Q: What surface does the binder cover? The target is a JAB domain-containing protein from an unclassified Candidatus Bathyarchaeota archaeon.

Target sequence: MNKILIINQSVLDSILSYAKMAYPKESILILQGKTTKKSIEVNEVIIPPFATHGQGFSSFSPFMLPISFSIVGVAHSHPSGVLLPSTYDLNHVYGKFMIIVVYPFETEDNIAVFNKDGNQIQFEIADDT

Starting minibinder, 69 residues: NEEYEFLKEMLKPLEEILAALEKAIEEEMKSKNKDRKLINKLLRAYAIFMKQYDRVVEEIEEMEREMAQ

In silico complex, binder last:
Amino acid sequence: MNKILIINQSVLDSILSYAKMAYPKESILILQGKTTKKSIEVNEVIIPPFATHGQGFSSFSPFMLPISFSIVGVAHSHPSGVLLPSTYDLNHVYGKFMIIVVYPFETEDNIAVFNKDGNQIQFEIADDT
Amino acid sequence: NEEYEFLKEMLKPLEEILAALEKAIEEEMKSKNKDRKLINKLLRAYAIFMKQYDRVVEEIEEMEREMAQ
């Protein structure tokens, strides 16, 4: 029933690099992708406006995106190292899933993906390099 | 208009990440024992954010042309 979630290597590298460079501040990226009957492929990221507000995660409005987008999810960084969504994260899911990325922001071992209910879901990494 | 201001607000964080990535790449390229896997990861991230930057700039420029009519 659930579709296979595929994260392109370039997107993973972007999520990790962005979170590392924002550290110790929390960061957020909007995830774009393509949805088929069998899969969701994450192939682009968007830095939302106001991403530099500091002092933890600030809310933003994705409805102001002027480009038709296949928003599939959101990525949240947790400088604390907690690889679980917060209650706040679960109440602010844009798209179909969320990626949590944690310190030290180095490899796919530092990410996990959760659906809107907070249940962890599996993903694959596609080499698009 | 709100859409135009939204696009303009996207530029600063993009410029910041691109500058940070450029600096990180330059520093690693100067290293005596440069880590090519790290350089390639940084270059891939740079390409993603540069693509978004170029798209945002193009959208802004199109809106400015329409406003001038």

A: It covers the target helix bearing D13, S14 and Y18, the neighboring strand from E44 to I46, and a nonpolar loop from I47 to F50. Binder helix 1 lies mainly along the loop, and helix 2 crosses the helix and strand. All structures and binding effects here are computed, with no binder made or tested.

Q: With the starting design as the reference, what does K to E at position 41 do?

A: It is predicted to weaken binding greatly. K41, in helix 2, rests against target D13 and hydrogen-bonds to the backbone of target E106. The mutant cannot be placed reliably on the target, plausibly because glutamate brings negative charge to an acidic patch.

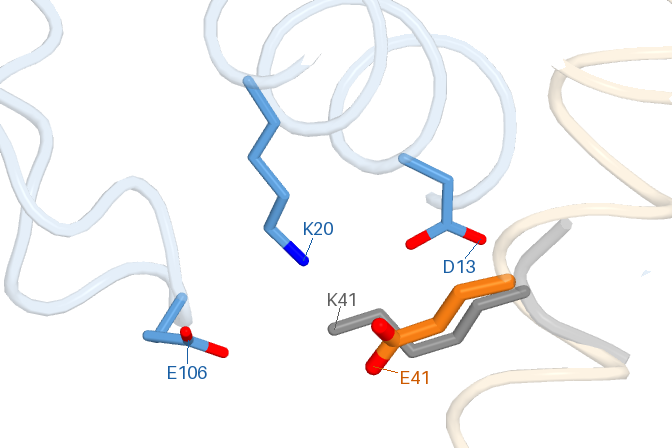
K to E at binder position 41 with target D13, K20 and E106, showing the old side chain in gray, the new in orange and the target's residues in blue. Only one of the repeated predictions is pictured each time, with dashes for its possible hydrogen bonds; only those that persist from model to model count as bonds in the text.

Q: What about R to L at position 55, in helix 2?

A: Predicted affinity is lower. Arginine only grazes target Q32, I67 and F69, while leucine settles against I67. These contacts don't explain the loss, though removing positive charge near an acidic target surface may contribute.

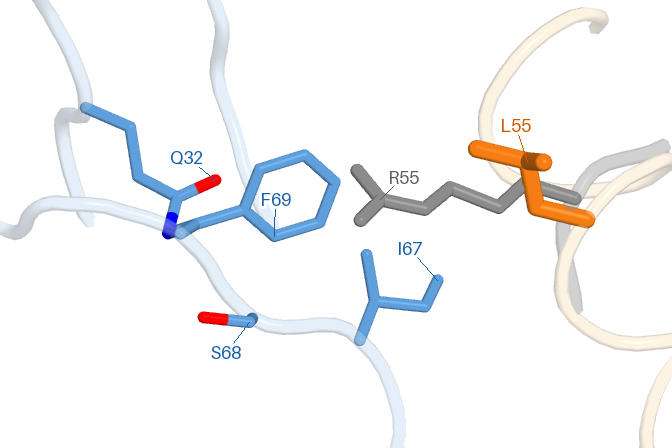
R to L at binder position 55, with target Q32, I67, S68 and F69.

Q: And K to E at position 51?

A: This substitution is predicted to weaken binding. K51, in helix 2, forms a salt bridge with target E44, whereas glutamate makes no lasting target contact. Losing the charge pair is the likely cost.

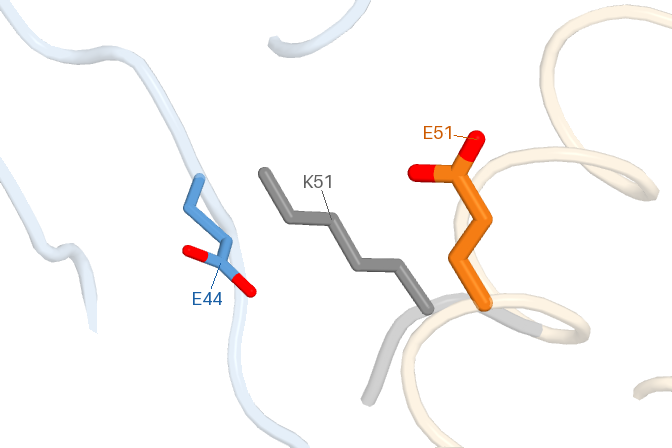
K to E at binder position 51, with target E44.

Q: How does F to D at position 49 fare?

A: Predicted affinity falls sharply. The phenylalanine reaches from helix 2 into a largely hydrophobic pocket formed by target S14, Y18, L29, V45 and I47. With aspartate, no trustworthy bound arrangement emerges. A short, charged side chain would leave that pocket unfilled and be costly to bury.

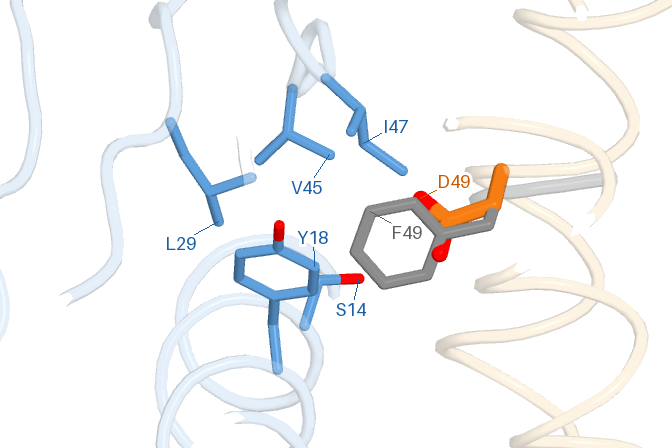
F to D at binder position 49, with target S14, Y18, L29, V45 and I47.

Q: What happens with E to R at position 9, in helix 1?

A: Predicted affinity is essentially unchanged, so the reference stays. Both side chains lean on target F50, suggesting that this contact uses their hydrocarbon portions and cares little about charge.

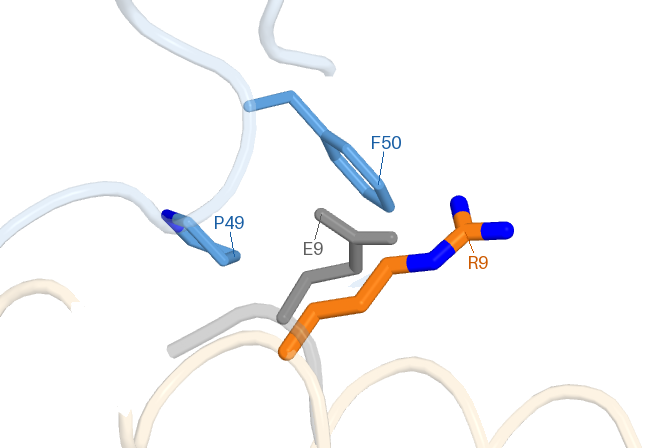
E to R at binder position 9, with target P49 and F50.

Q: And A to F at position 45?

A: It is predicted to weaken binding severely. The alanine, in helix 2, sits against target S14, and the mutant has no dependable docked structure. The helices probably approach too closely here to admit a ring.

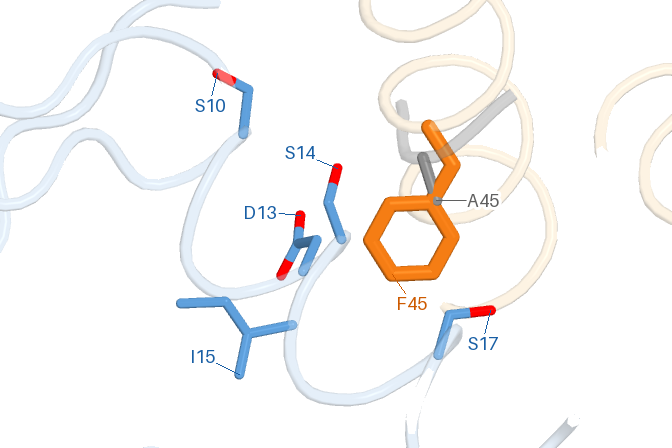
A to F at binder position 45, with target S10, D13, S14, I15 and S17.

Q: What does L to M at position 42 do?

A: It leaves predicted affinity about the same and is not kept. Leucine, in helix 2, merely brushes target S17 and M21, and methionine brushes S17. Such a marginal position seems to accept either nonpolar residue.

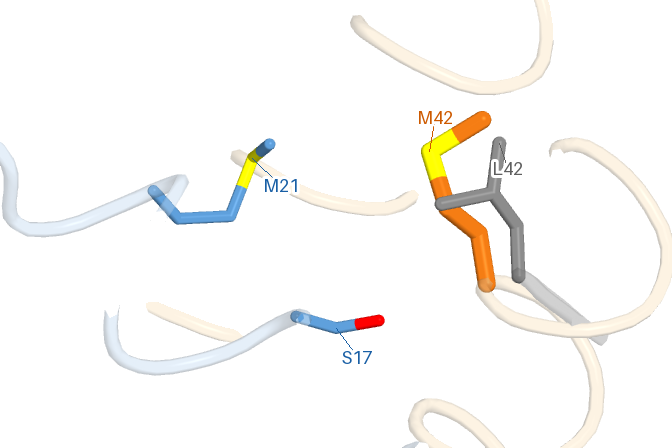
L to M at binder position 42, with target S17 and M21.

Q: What about I to V at position 48?

A: Predicted affinity is higher, and this mutant becomes the reference. Both residues contact target S10 and S14 from helix 2, and binder Q52 loses its hydrogen bond to the backbone of target I47. The contacts don't account for the gain, though the smaller valine may fit more comfortably.

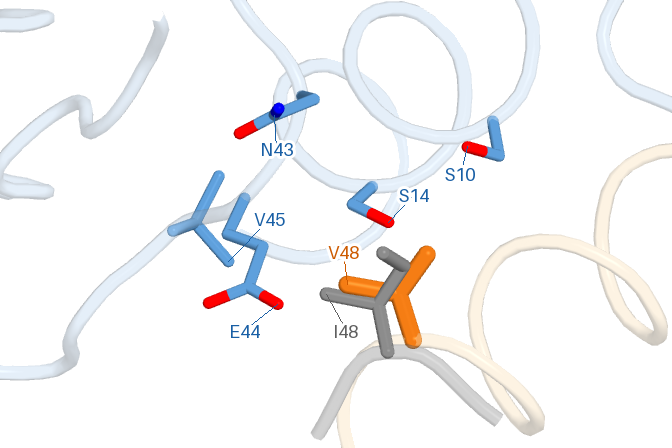
I to V at binder position 48, with target S10, S14, N43, E44 and V45.

Q: How does A to E at position 45 compare?

A: Predicted affinity is far lower. Where alanine touches target S14, glutamate hydrogen-bonds to target S17 but crowds the like-charged target D13. Binder R44 loses its salt bridge to D13, and binder K41 its bond to the target E106 backbone. Together with the phenylalanine result, this suggests a shortage of room, here compounded by repulsion.

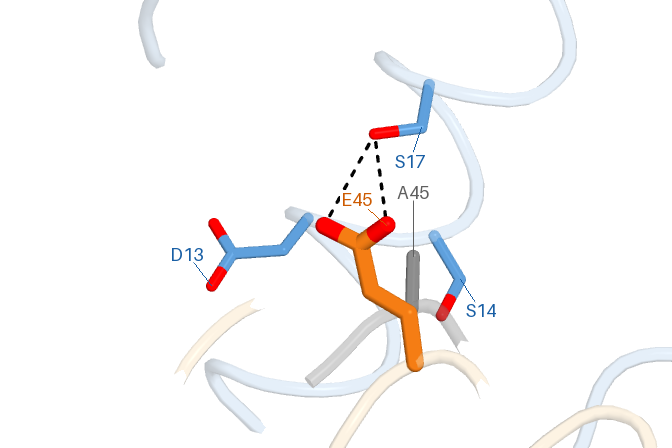
A to E at binder position 45, with target D13, S14 and S17.

Q: And R to K at position 44, in helix 2?

A: This is predicted to weaken binding greatly. Arginine forms a salt bridge with target D13 and touches target T129. Lysine touches both but loses the bridge. Positive charge alone seems insufficient, and arginine's reach and broad guanidinium group probably matter.

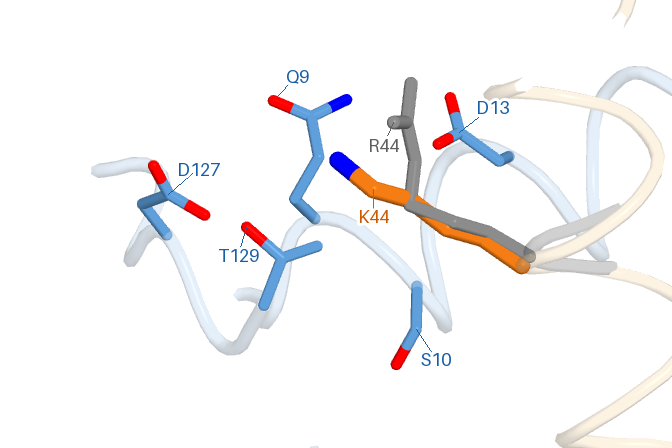
R to K at binder position 44, with target Q9, S10, D13, D127 and T129.

Q: What comes of K to H at position 41?

A: Predicted affinity drops. Histidine hydrogen-bonds to target D13 and S17 and meets target L16, but lacks lysine's bond to the target E106 backbone. The site appears to prefer a long, positive side chain, which would explain why mostly neutral histidine costs less than glutamate.

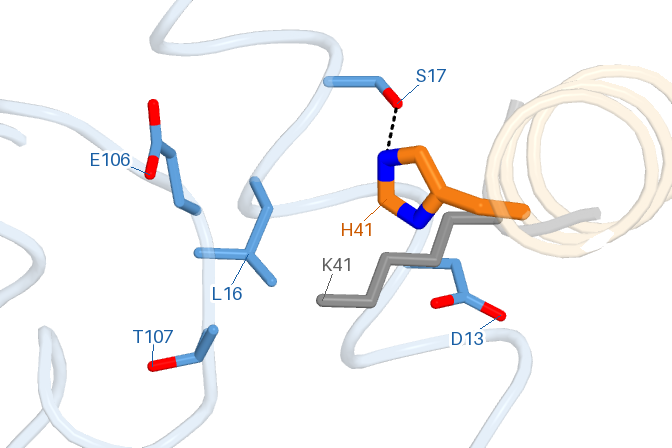
K to H at binder position 41, with target D13, L16, S17, E106 and T107.

Q: What about L to Y at position 14, in helix 1?

A: The substitution is predicted to strengthen binding, giving a new reference that also retains V48. Tyrosine keeps leucine's contact with target I47 and adds a hydrogen bond to its backbone. Binder Q52 also gains hydrogen bonds to target Q32 and E44. The hydroxyl likely helps by satisfying an exposed backbone group beside a nonpolar patch.

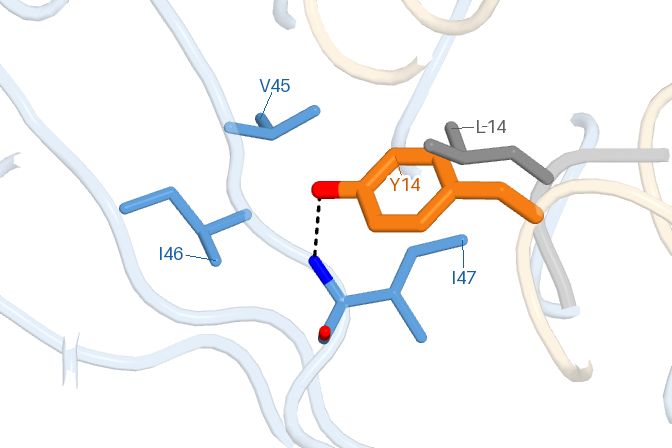
L to Y at binder position 14, with target V45, I46 and I47.

Q: And I to V at position 17?

A: The mutant's predicted affinity is lower. From helix 1, isoleucine spans target Y18, M21 and I47. Valine no longer reaches M21, and binder A20 loses touch with it too, so the extra carbon probably helps cover this hydrophobic patch.

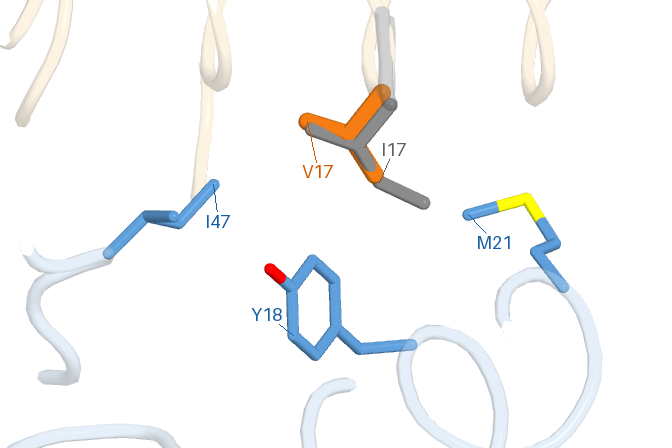
I to V at binder position 17, with target Y18, M21 and I47.

Q: What does E to A at position 3 do?

A: Predicted affinity hardly moves, and the reference stands. Near the start of helix 1, glutamate now only skims target P66, and alanine has no persistent contact. This edge position seems to contribute little.

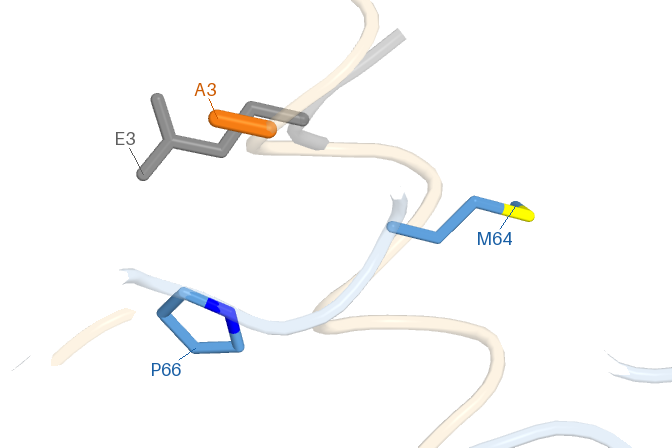
E to A at binder position 3, with target M64 and P66.

Q: How does Y to W at position 14 fare?

A: It is predicted to weaken binding substantially. Tryptophan lies against target I46 and I47 but loses tyrosine's backbone hydrogen bond, and binder E9 leaves target F50. Leucine also lacks that bond, so the larger ring may impose an additional steric cost.

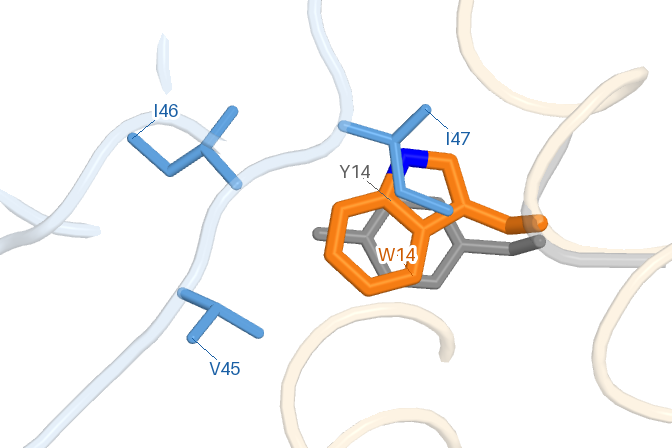
Y to W at binder position 14, with target V45, I46 and I47.

Q: And P to L at position 13?

A: This is predicted to strengthen binding, and it is kept. Both residues contact target I47. Binder E9 gains contact with target P49, while binder L7 and L21 lose target P66 and M21, respectively. The contacts offer no clear explanation, but replacing a proline within helix 1 restores a backbone hydrogen-bond donor and may steady the helix.

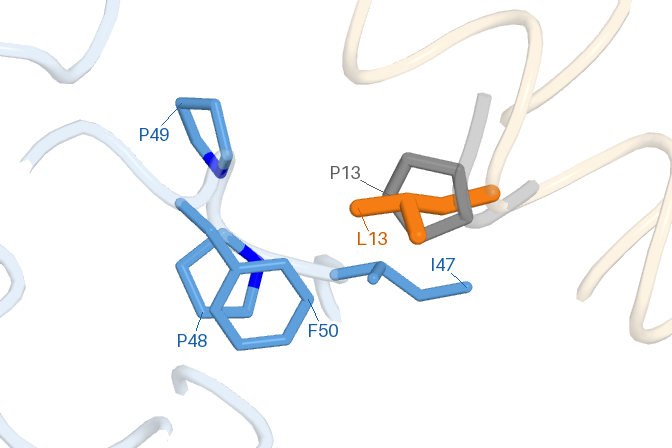
P to L at binder position 13, with target I47, P48, P49 and F50.

Q: Which design is best overall?

A: The one combining I to V at position 48, L to Y at position 14 and P to L at position 13. Its predicted affinity is far higher than the starting design's, and its interface is modelled with confidence.

Final sequence: NEEYEFLKEMLKLYEEILAALEKAIEEEMKSKNKDRKLINKLLRAYAVFMKQYDRVVEEIEEMEREMAQ

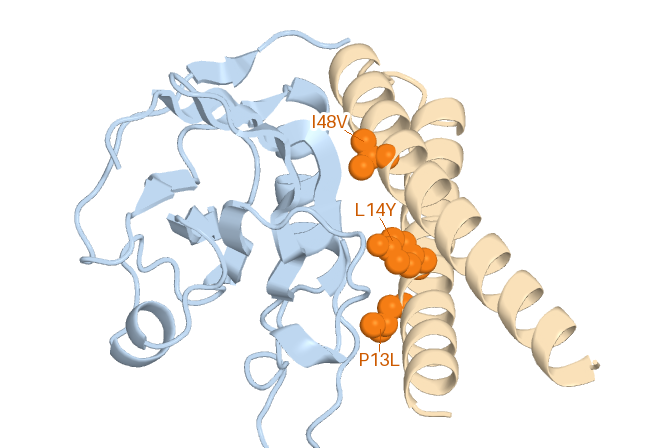
The final complex, with the target pale blue, the binder pale orange and side chains that differ from the start as orange spheres.

Q: What does this target want from a binder?

A: The predictions favor a hydrophobic center, with binder F49 in the pocket and binder L13, Y14 and I17 covering the target's I47, Y18 and M21. Tyrosine suits position 14, where it can also bond to the target backbone. Facing target S14, they favor compact residues: alanine at binder position 45 and valine at 48.

Around that center they favor positive side chains: binder K41 and R44 by target D13, and binder K51 and R55, both paired with target E44 in the final model. Binder positions 3, 9 and 42 tolerate the substitutions tried.

The predictions disfavor acidic residues at binder positions 41, 45, 49 and 51, bulk at 45, tryptophan at 14, proline at 13, and even the conservative changes to lysine at 44 and valine at 17.